# A minibinder on the strands and loops of a DUF4352 protein

The target was a DUF4352 domain-containing protein from the Streptosporangiaceae, and the sequence used may represent just one domain of it.

Target sequence: MTPTRASTIVILAALAAGCQAAGAPPRSEPAAATTAPPSSAPPSTAPPSTVPPDKVLAAREGTLDGHTFNVEIVQLLRRERFVNLTFTATVTKDGGGLGWQVHNAFSAVPRPDPTVDGVYLVDVKNAKKHLVALDSEGKCVCSRIEALFLKQDQKAVFSATFAAPPADVASVDVHIPNVGTLANVPIS

Starting binder, a 64-residue minibinder: VFEEERPSARELLKMMGKSPEDFPAVLSIREAKEYGFEVDEERGYKQLTYDEFRKYLERLAENE

Structure prediction before any mutation:
């Protein structure tokens, strides 16, 4: 018995039951771990939908009119002397009814043809804001938002084009109306 | 107050060189069809090639 110690102390117990993570991991991997969610593109005739392009560089929650949504920056890419921002918005709480009405969420001002032209970049190093490019009639080089109501978990993809900051600027802050600032987003 | 920079579509065109790489501007399927671009409706959005982006800017620059 006693042992005093034994053992007790330590082991006990355990030994037996492993305590060490070695084993028996009741991790639930889905049984069909093979049940593929397609990480590679299985051919499917899924209906068309708006899907994100790639990975997430930054994310931030926004709110508008009682709805909550998550914005993800999926690309901020320099080509030549300009950059393109790609971001997604996913409804995380739609408040019911027809869902989230997106059309004024990201515009600089209310417009008959809503867009994402309210988004801008901040180059803190050089104290500059980079605004979305426009044509002479004020149409942006950016996504237009069709009449769009997003339900819970639905996602939309948008982009906007800006003059690039100097080549030695490796990151910028991204400001998105009704979301705020996503800081230090890397330019790739 | 930060200094603001906003290029025009025509200025962006003047900045373009030649590049074989895609430029990942995104249009809706409906918009892409209006420009006559090839689309994959199952994807749900159109990512432009560099040449398609140039044509898109050319159309926007026609306003001036």
């Amino acid at each position: 018995m006693t042992p005093t110690r034994a053992s007790t102390i330590v082991i006990l117990a355990a030994l037996a039951a492993g305590c060490q993570a070695a084993g028996a991991p009741p991790r639930s991997e889905p049984a069909a771990a093979t049940t593929a969610p397609p990480s590679s593109a299985p051919p499917s005739t899924a209906p068309p939908s708006t899907v994100p392009p790639d990975k997430v560089l930054a994310a931030r929650e926004g709110t508008l009119d009682g709805h909550t949504f998550n914005v993800e920056i999926v690309q901020l890419l320099r080509r030549e002397r300009f950059v393109n921002l790609t971001f997604t918005a996913t409804v995380t709480k739609d408040g019911g009814g027809l869902g989230w009405q997106v059309h004024n969420a990201f515009s600089a001002v209310p417009r008959p043809d809503p867009t994402v032209d309210g988004v801008y970049l901040v180059d803190v190093k050089n104290a500059k804001k980079h605004l979305v490019a426009l044509d002479s009639e004020g149409k942006c080089v950016c996504s237009r938002i069709e009449a769009l109501f997003l339900k819970q978990d639905q996602k939309a993809v948008f982009s906007a084009t800006f003059a690039a900051p100097p080549a030695d600027v490796a990151s910028v802050d991204v400001h998105i109306p009704n979301v705020g600032t996503l800081a230090n987003v890397p330019i790739s | 107050v930060f200094e603001e920079e906003r290029p025009s579509a025509r200025e962006l065109l003047k900045m373009m060189g030649k590049s074989p790489e895609d430029f990942p501007a995104v249009l809706s399927i409906r918009e892409a069809k209006e420009y006559g671009f090839e689309v994959d409706e199952e994807r749900g959005y159109k990512q432009l090639t560099y040449d398609e982006f140039r044509k898109y800017l050319e159309r926007l620059a026609e306003n001036e």

The site combined strands and loops. One target strand, running from Ala127 to Leu131, offered backbone hydrogen bonds to the binder's first strand. A largely nonpolar patch around Phe82, Val141 and Thr161 met the binder's first and third helices. Charged target residues also lined the site, among them Arg79, Asp135, Glu137, Arg144 and Glu146.

Every structure here was computed, and every verdict on binding came from a prediction rather than a measurement. Each trial made one or two replacements in the current lead, meaning the best design up to that point, and was compared with it.

## Salt bridges to the target's Arg79 and Lys129

Trial 1 made the replacement E21D. Computationally, the binder carrying it bound comparably to the starting design, which remained the lead. Glu21, in a binder loop, had lain against the target's Arg79 and formed a salt bridge with it. Aspartate keeps the charge on a shorter side chain, but its placement was too uncertain to show whether the bridge survived.

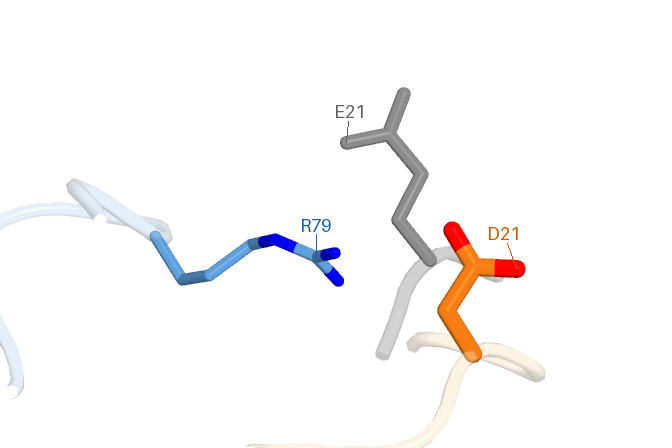
The E21D replacement beside the target's Arg79, with the old side chain in gray, the new one in orange and the target in blue. Dashes in these pictures mark polar contacts in a single prediction; the text goes by what most predictions agree on, which may be fewer bonds.

The E4R variant of trial 2 probably bound the target about equally well, and it was not kept. In the binder's first strand, Glu4 had rested on the target's Lys129 and Leu131 and paired its charge with the lysine. Arg4 kept only the Leu131 contact, while the binder's Glu5 gained one with the target's His130. Since even a charge reversal was tolerated, this salt bridge appeared to contribute little.

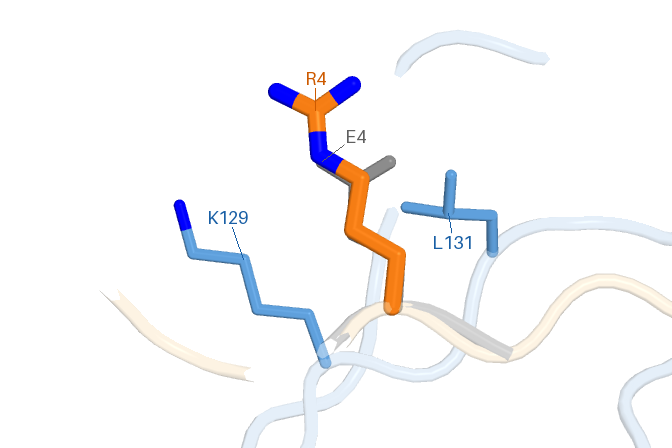
The E4R replacement with the target's Lys129 and Leu131.

## Binder positions 44 and 1

Introduced into the binder in trial 3, G44L was a predicted setback for binding and was dropped. Gly44 sat in a loop with no lasting target contact, and the leucine variant gave no reliable pose, so contacts could not explain the result. Glycine can adopt backbone angles that strain other residues, and this loop may have needed that freedom or lacked room for leucine.

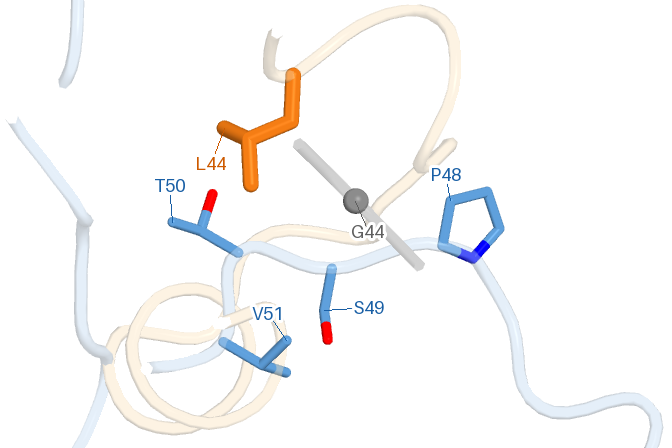
The G44L variant laid onto the earlier design's pose, near the target's Pro48, Ser49, Thr50 and Val51.

When V1Q was introduced in trial 4, predicted binding improved, and the variant became the current lead. Neither valine nor glutamine at the binder's N terminus made steady contact with the target. A polar side chain generally suits a free chain end, but nothing at the interface accounted for the gain.

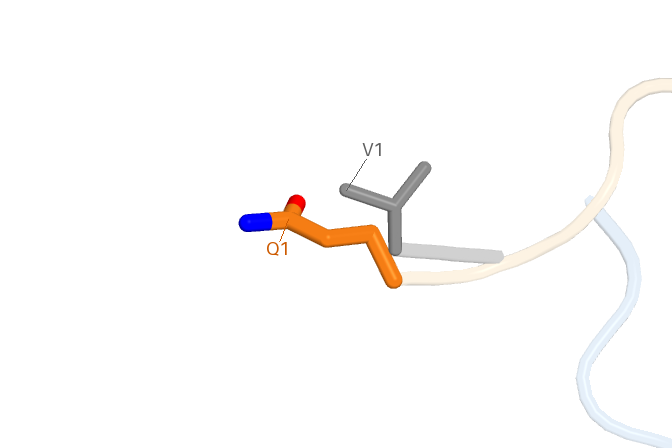
The V1Q replacement, with no target residue close enough to be drawn.

## The helices facing the target's Val141 and Arg144

For F53W, in trial 5, the computed change in binding was a decrease, and the lead stood. Phe53, in the binder's third helix, had packed against the target's Phe82, Val141 and Thr161. Tryptophan's larger ring system may have fitted this patch poorly, although its pose was too uncertain to tell.

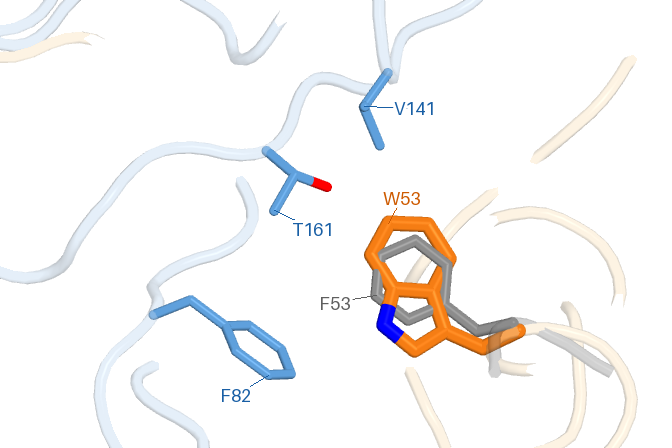
The F53W replacement with the target's Phe82, Val141 and Thr161.

Computationally, the binder carrying E31Q in trial 6 bound far more favorably than the current lead and took its place. Glu31, in the second helix, had simply leaned on the target's Arg144. Gln31 kept that packing and added hydrogen bonds to the backbone of the target's Cys142 and Arg144.

A glutamine amide can donate hydrogen bonds to backbone carbonyls, which a charged glutamate cannot do. That difference probably explained the large gain. The nearby arginine might have suggested that an acid belonged here, but the target's main chain seems to have been the more useful partner.

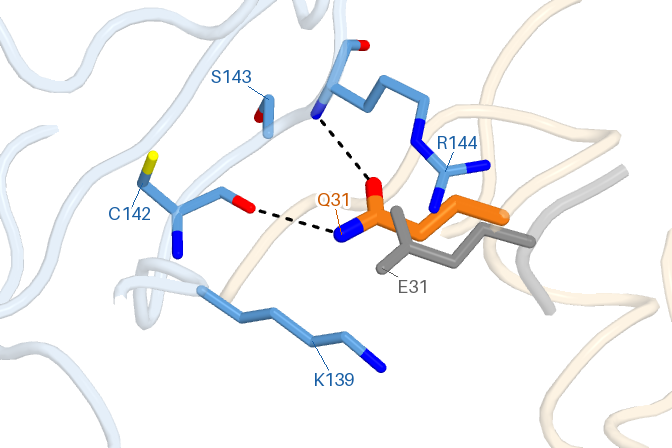
The E31Q replacement with the target's Lys139, Cys142, Ser143 and Arg144.

Trial 7 returned to F53W, now alongside Gln31. The variant probably bound the target less well than the current lead and was set aside. This time the tryptophan could be placed: it touched the target's Val141 and Thr161 but no longer Phe82, while the binder's distant Phe2 picked up the target's Val124. The same result in both backgrounds suggested that the extra bulk was unwelcome.

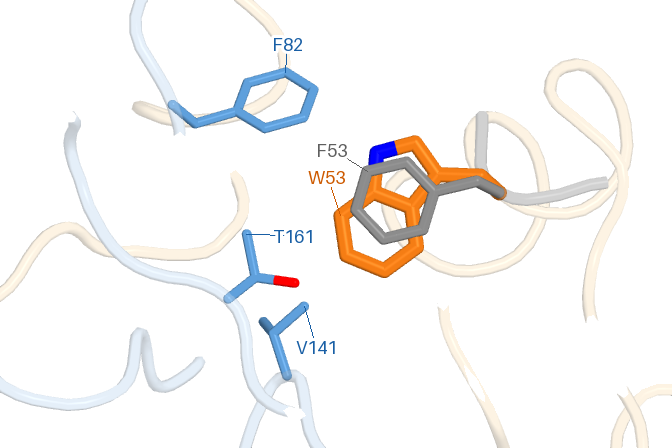
The F53W replacement in the Gln31 binder, with the target's Phe82, Val141 and Thr161.

## The loops on either side of the binder's first helix

Introduced in trial 8, R6K was a setback for modelled binding and was not retained. Just beyond the binder's first strand, Arg6 had packed on the target's Leu131 and Leu134 and donated a hydrogen bond to the backbone of Val132. Lys6 kept only Leu131. Elsewhere, the binder's Glu5 gained contact with the target's His130, and its Glu64 lost contact with Ser136. With the charge unchanged, the loss pointed to arginine's longer reach and its flat, hydrogen-bonding guanidinium group.

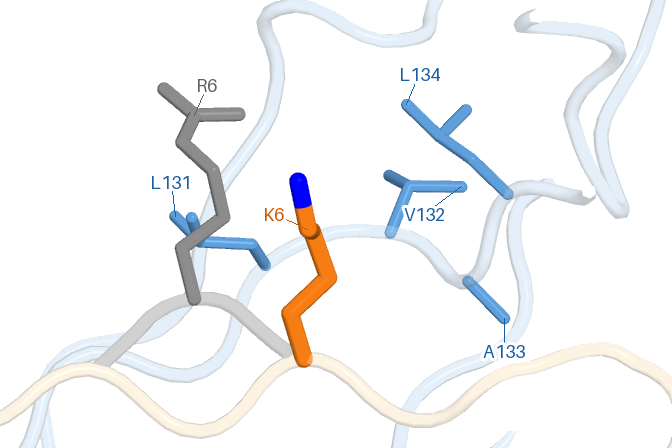
The R6K replacement with the target's Leu131, Val132, Ala133 and Leu134.

When G17P and P24S were introduced together in trial 9, predicted binding improved, and both entered the lead. Gly17 had only grazed the target's Glu80, whereas Pro17 packed on Arg79, Glu80 and Phe82. Ser24 kept the backbone hydrogen bond to the target's Asn84 but gave up the contact that Pro24 had made with Leu77. The binder's Phe23 also came away from Arg79.

Proline could have supplied nonpolar surface and stiffened the loop at position 17, and serine could have relaxed it at 24. Neither was tested alone, so the credit belonged to the pair.

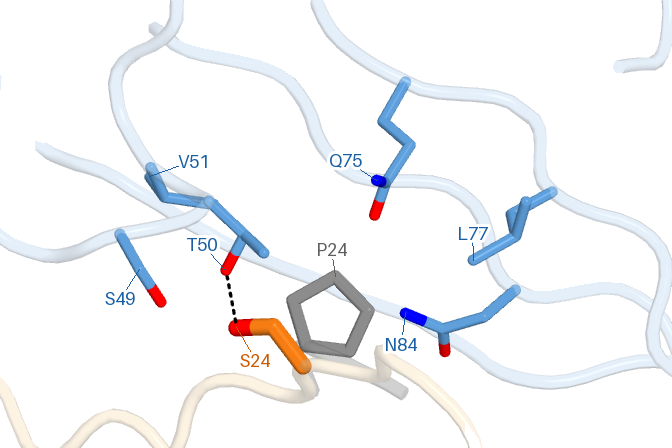
The P24S replacement with the target's Ser49, Thr50, Val51, Gln75, Leu77 and Asn84.

## Contacts with the target's Pro48, Ser136 and Arg79

For R43A, in trial 10, no real change in binding was predicted, and the lead kept its arginine. That binder loop residue had touched the target's Pro48, while the much shorter alanine made no persistent contact. The Pro48 contact was apparently dispensable.

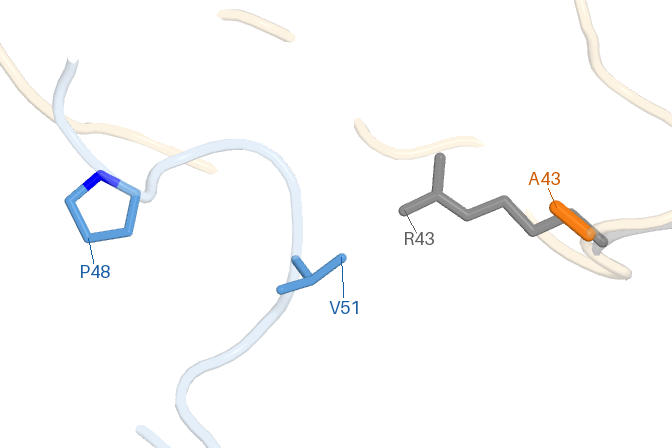
The R43A replacement near the target's Pro48 and Val51.

Computationally, the binder carrying E64Q in trial 11 bound comparably to the current lead, which stayed in place. The C-terminal Glu64 had lain against the target's Asp135 and Ser136. Gln64 instead formed a hydrogen bond to Ser136 through its backbone, and the binder's Leu60 lost contact with the target's Lys139. Removing a negative charge near Asp135 thus brought no evident benefit.

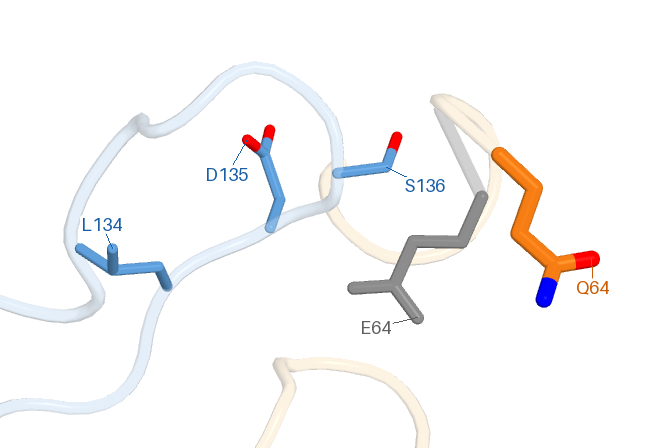
The E64Q replacement with the target's Leu134, Asp135 and Ser136.

The P20A variant of trial 12 probably bound the target better, and it became the current lead. Pro20 had made no steady contact, but Ala20 packed on the target's Arg79, and the surrounding binder loop rearranged. The backbone of Glu21 now bonded to Arg79, that of Asp22 switched from Arg79 to Gln75, and Phe23 reached Leu77. Meanwhile the binder's Pro17 left Arg79, and its Phe53 left the target's Phe82.

Releasing proline's constraint on the backbone plausibly let the loop settle along the target. The result also cautioned against blaming the earlier tryptophan setbacks on the lost Phe82 contact alone.

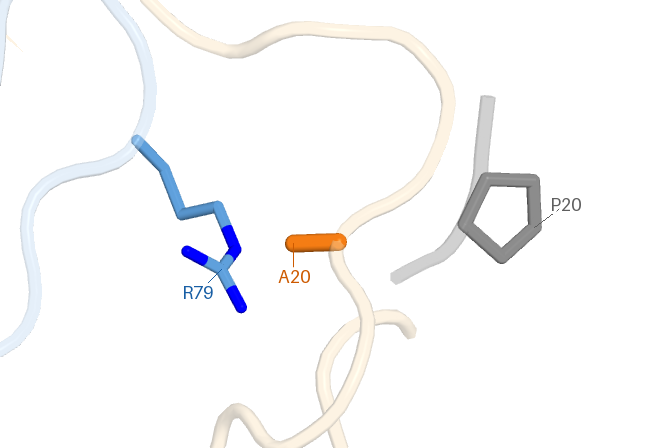
The P20A replacement beside the target's Arg79, with the old binder laid onto the new pose.

## The paired strand and the target's acidic loop residues

Introduced in trial 13, E5Y was a neutral change for predicted binding and was not adopted. Tyr5 lost the salt bridge that Glu5 had made with the target's Lys128. It kept the main-chain hydrogen bonds to Lys129 and Leu131, along with the packing on Ala163. The strand pairing seemed to matter more here than the side chain's charge.

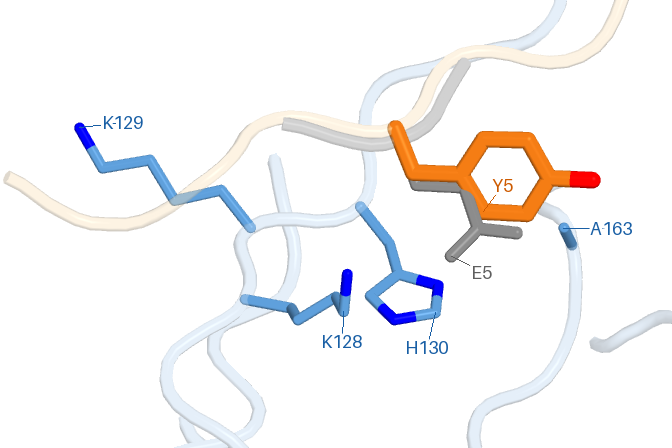
The E5Y replacement with the target's Lys128, Lys129, His130 and Ala163.

When R30E and N63E were introduced together in trial 14, computed binding was left essentially unchanged, and neither was kept. Glu30 still packed on the target's Glu146, as Arg30 had, but now brought like charges together. In the third helix, Asn63 had hydrogen-bonded to the target's Asp135 and Ser136 and touched Glu137. Glu63 traded these contacts for a salt bridge with Lys139, while sitting close to the negative Asp135 and Glu137. The new bridge may have offset the repulsions, or all of these effects may have been weak.

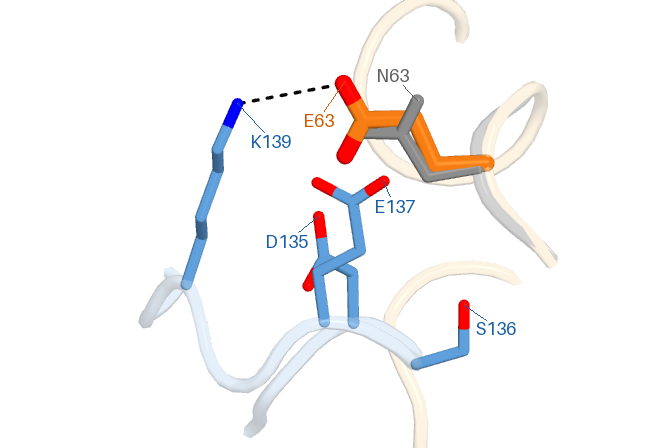
The N63E replacement with the target's Asp135, Ser136, Glu137 and Lys139.

For E64R, in trial 15, the prediction again showed no appreciable change in binding, so Glu64 stayed. Arg64 merely brushed the target's Ser136 and formed no salt bridge with Asp135, and the binder's Leu60 lost its contact with Lys139. Acidic, neutral and basic side chains had now fared alike, suggesting that the C terminus was only loosely engaged.

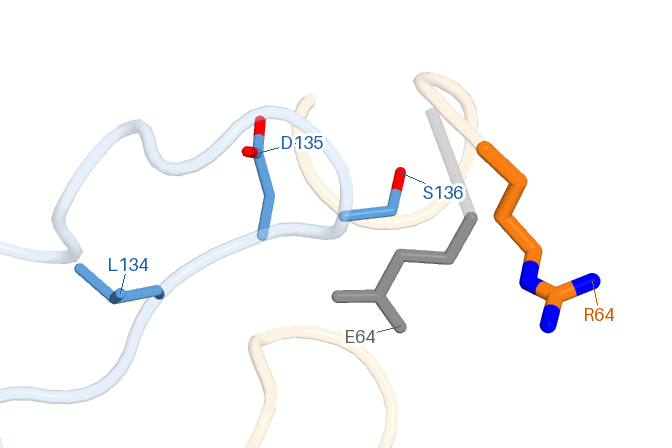
The E64R replacement with the target's Leu134, Asp135 and Ser136.

Computationally, the binder carrying R6S and L57H in trial 16 bound less favorably than the current lead and was discarded. Like lysine before it, Ser6 touched the target's Leu131 but lost Leu134 and the hydrogen bond to Val132. His57 still met the target's Val141, though with a more polar side chain than leucine. The binder's Pro7 lost its backbone bond to Leu134, Asp22 lost its bond to Gln75, and Leu12 shifted from Val141 toward Phe82, Phe162 and Ala163. The result was consistent with a need for Arg6, but the histidine could also have been responsible.

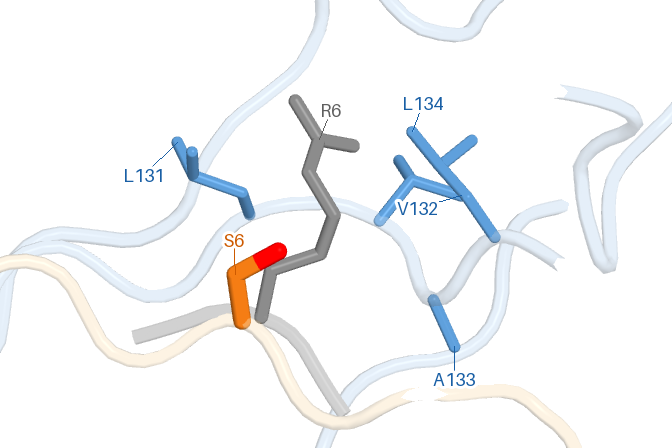
The R6S replacement with the target's Leu131, Val132, Ala133 and Leu134.

The E5D variant of trial 17 probably bound the target about as well as the current lead and did not replace it. Asp5 preserved the salt bridge to the target's Lys128 and the backbone pairing with Lys129 and Leu131, while its packing moved from Ala163 to His130. As with tyrosine, an intact strand pairing appeared to be enough.

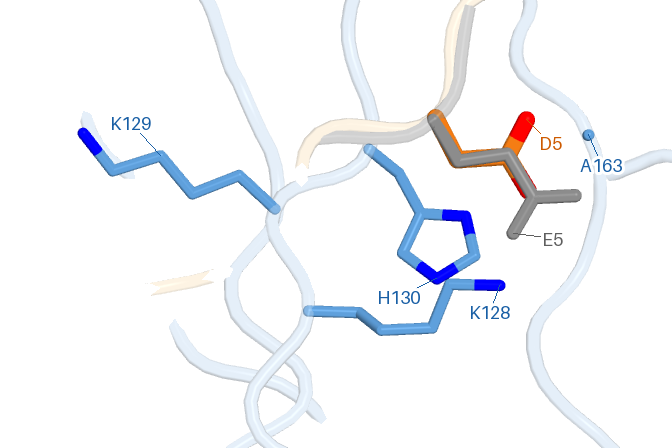
The E5D replacement with the target's Lys128, Lys129, His130 and Ala163.

## The assembled interface

The best design overall was the lead from trial 12, carrying V1Q, G17P, P20A, P24S and E31Q. It was predicted to bind far better than the starting design, and its interface was modelled with confidence.

Final binder: QFEEERPSARELLKMMPKSAEDFSAVLSIRQAKEYGFEVDEERGYKQLTYDEFRKYLERLAENE

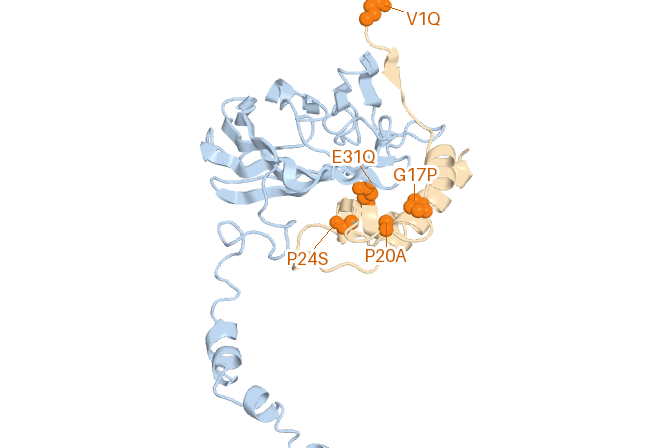
The whole final complex, with the target in pale blue, the binder in pale orange and the side chains that differ from the start as orange spheres.

The predictions favored a binder that engaged this target's main chain. Binder residues 3 and 5 paired with the target strand from Ala127 to Leu131, and residues 7 and 9 bonded to Leu134. Two side chains reached the backbone as well: arginine at 6, bonding to Val132, and glutamine at 31, bonding to Cys142 and Arg144. The glutamine gave the largest predicted gain.

The binder's Leu12, Phe53, Tyr56, Leu57 and Leu60 covered the target's Val141, with phenylalanine preferred over tryptophan at 53. Along the target's Gln75 to Asn84, the models favored a loop with alanine at 20 and the combination of proline at 17 and serine at 24. Glutamine was also favored at position 1, for no visible reason.

The replacements to avoid, on these predictions, were a shorter side chain at 6, a bulkier ring at 53 and leucine in place of Gly44. Changing the charge at 4, 5, 43 or 64 made little computed difference, so those positions offered latitude but no evident gain.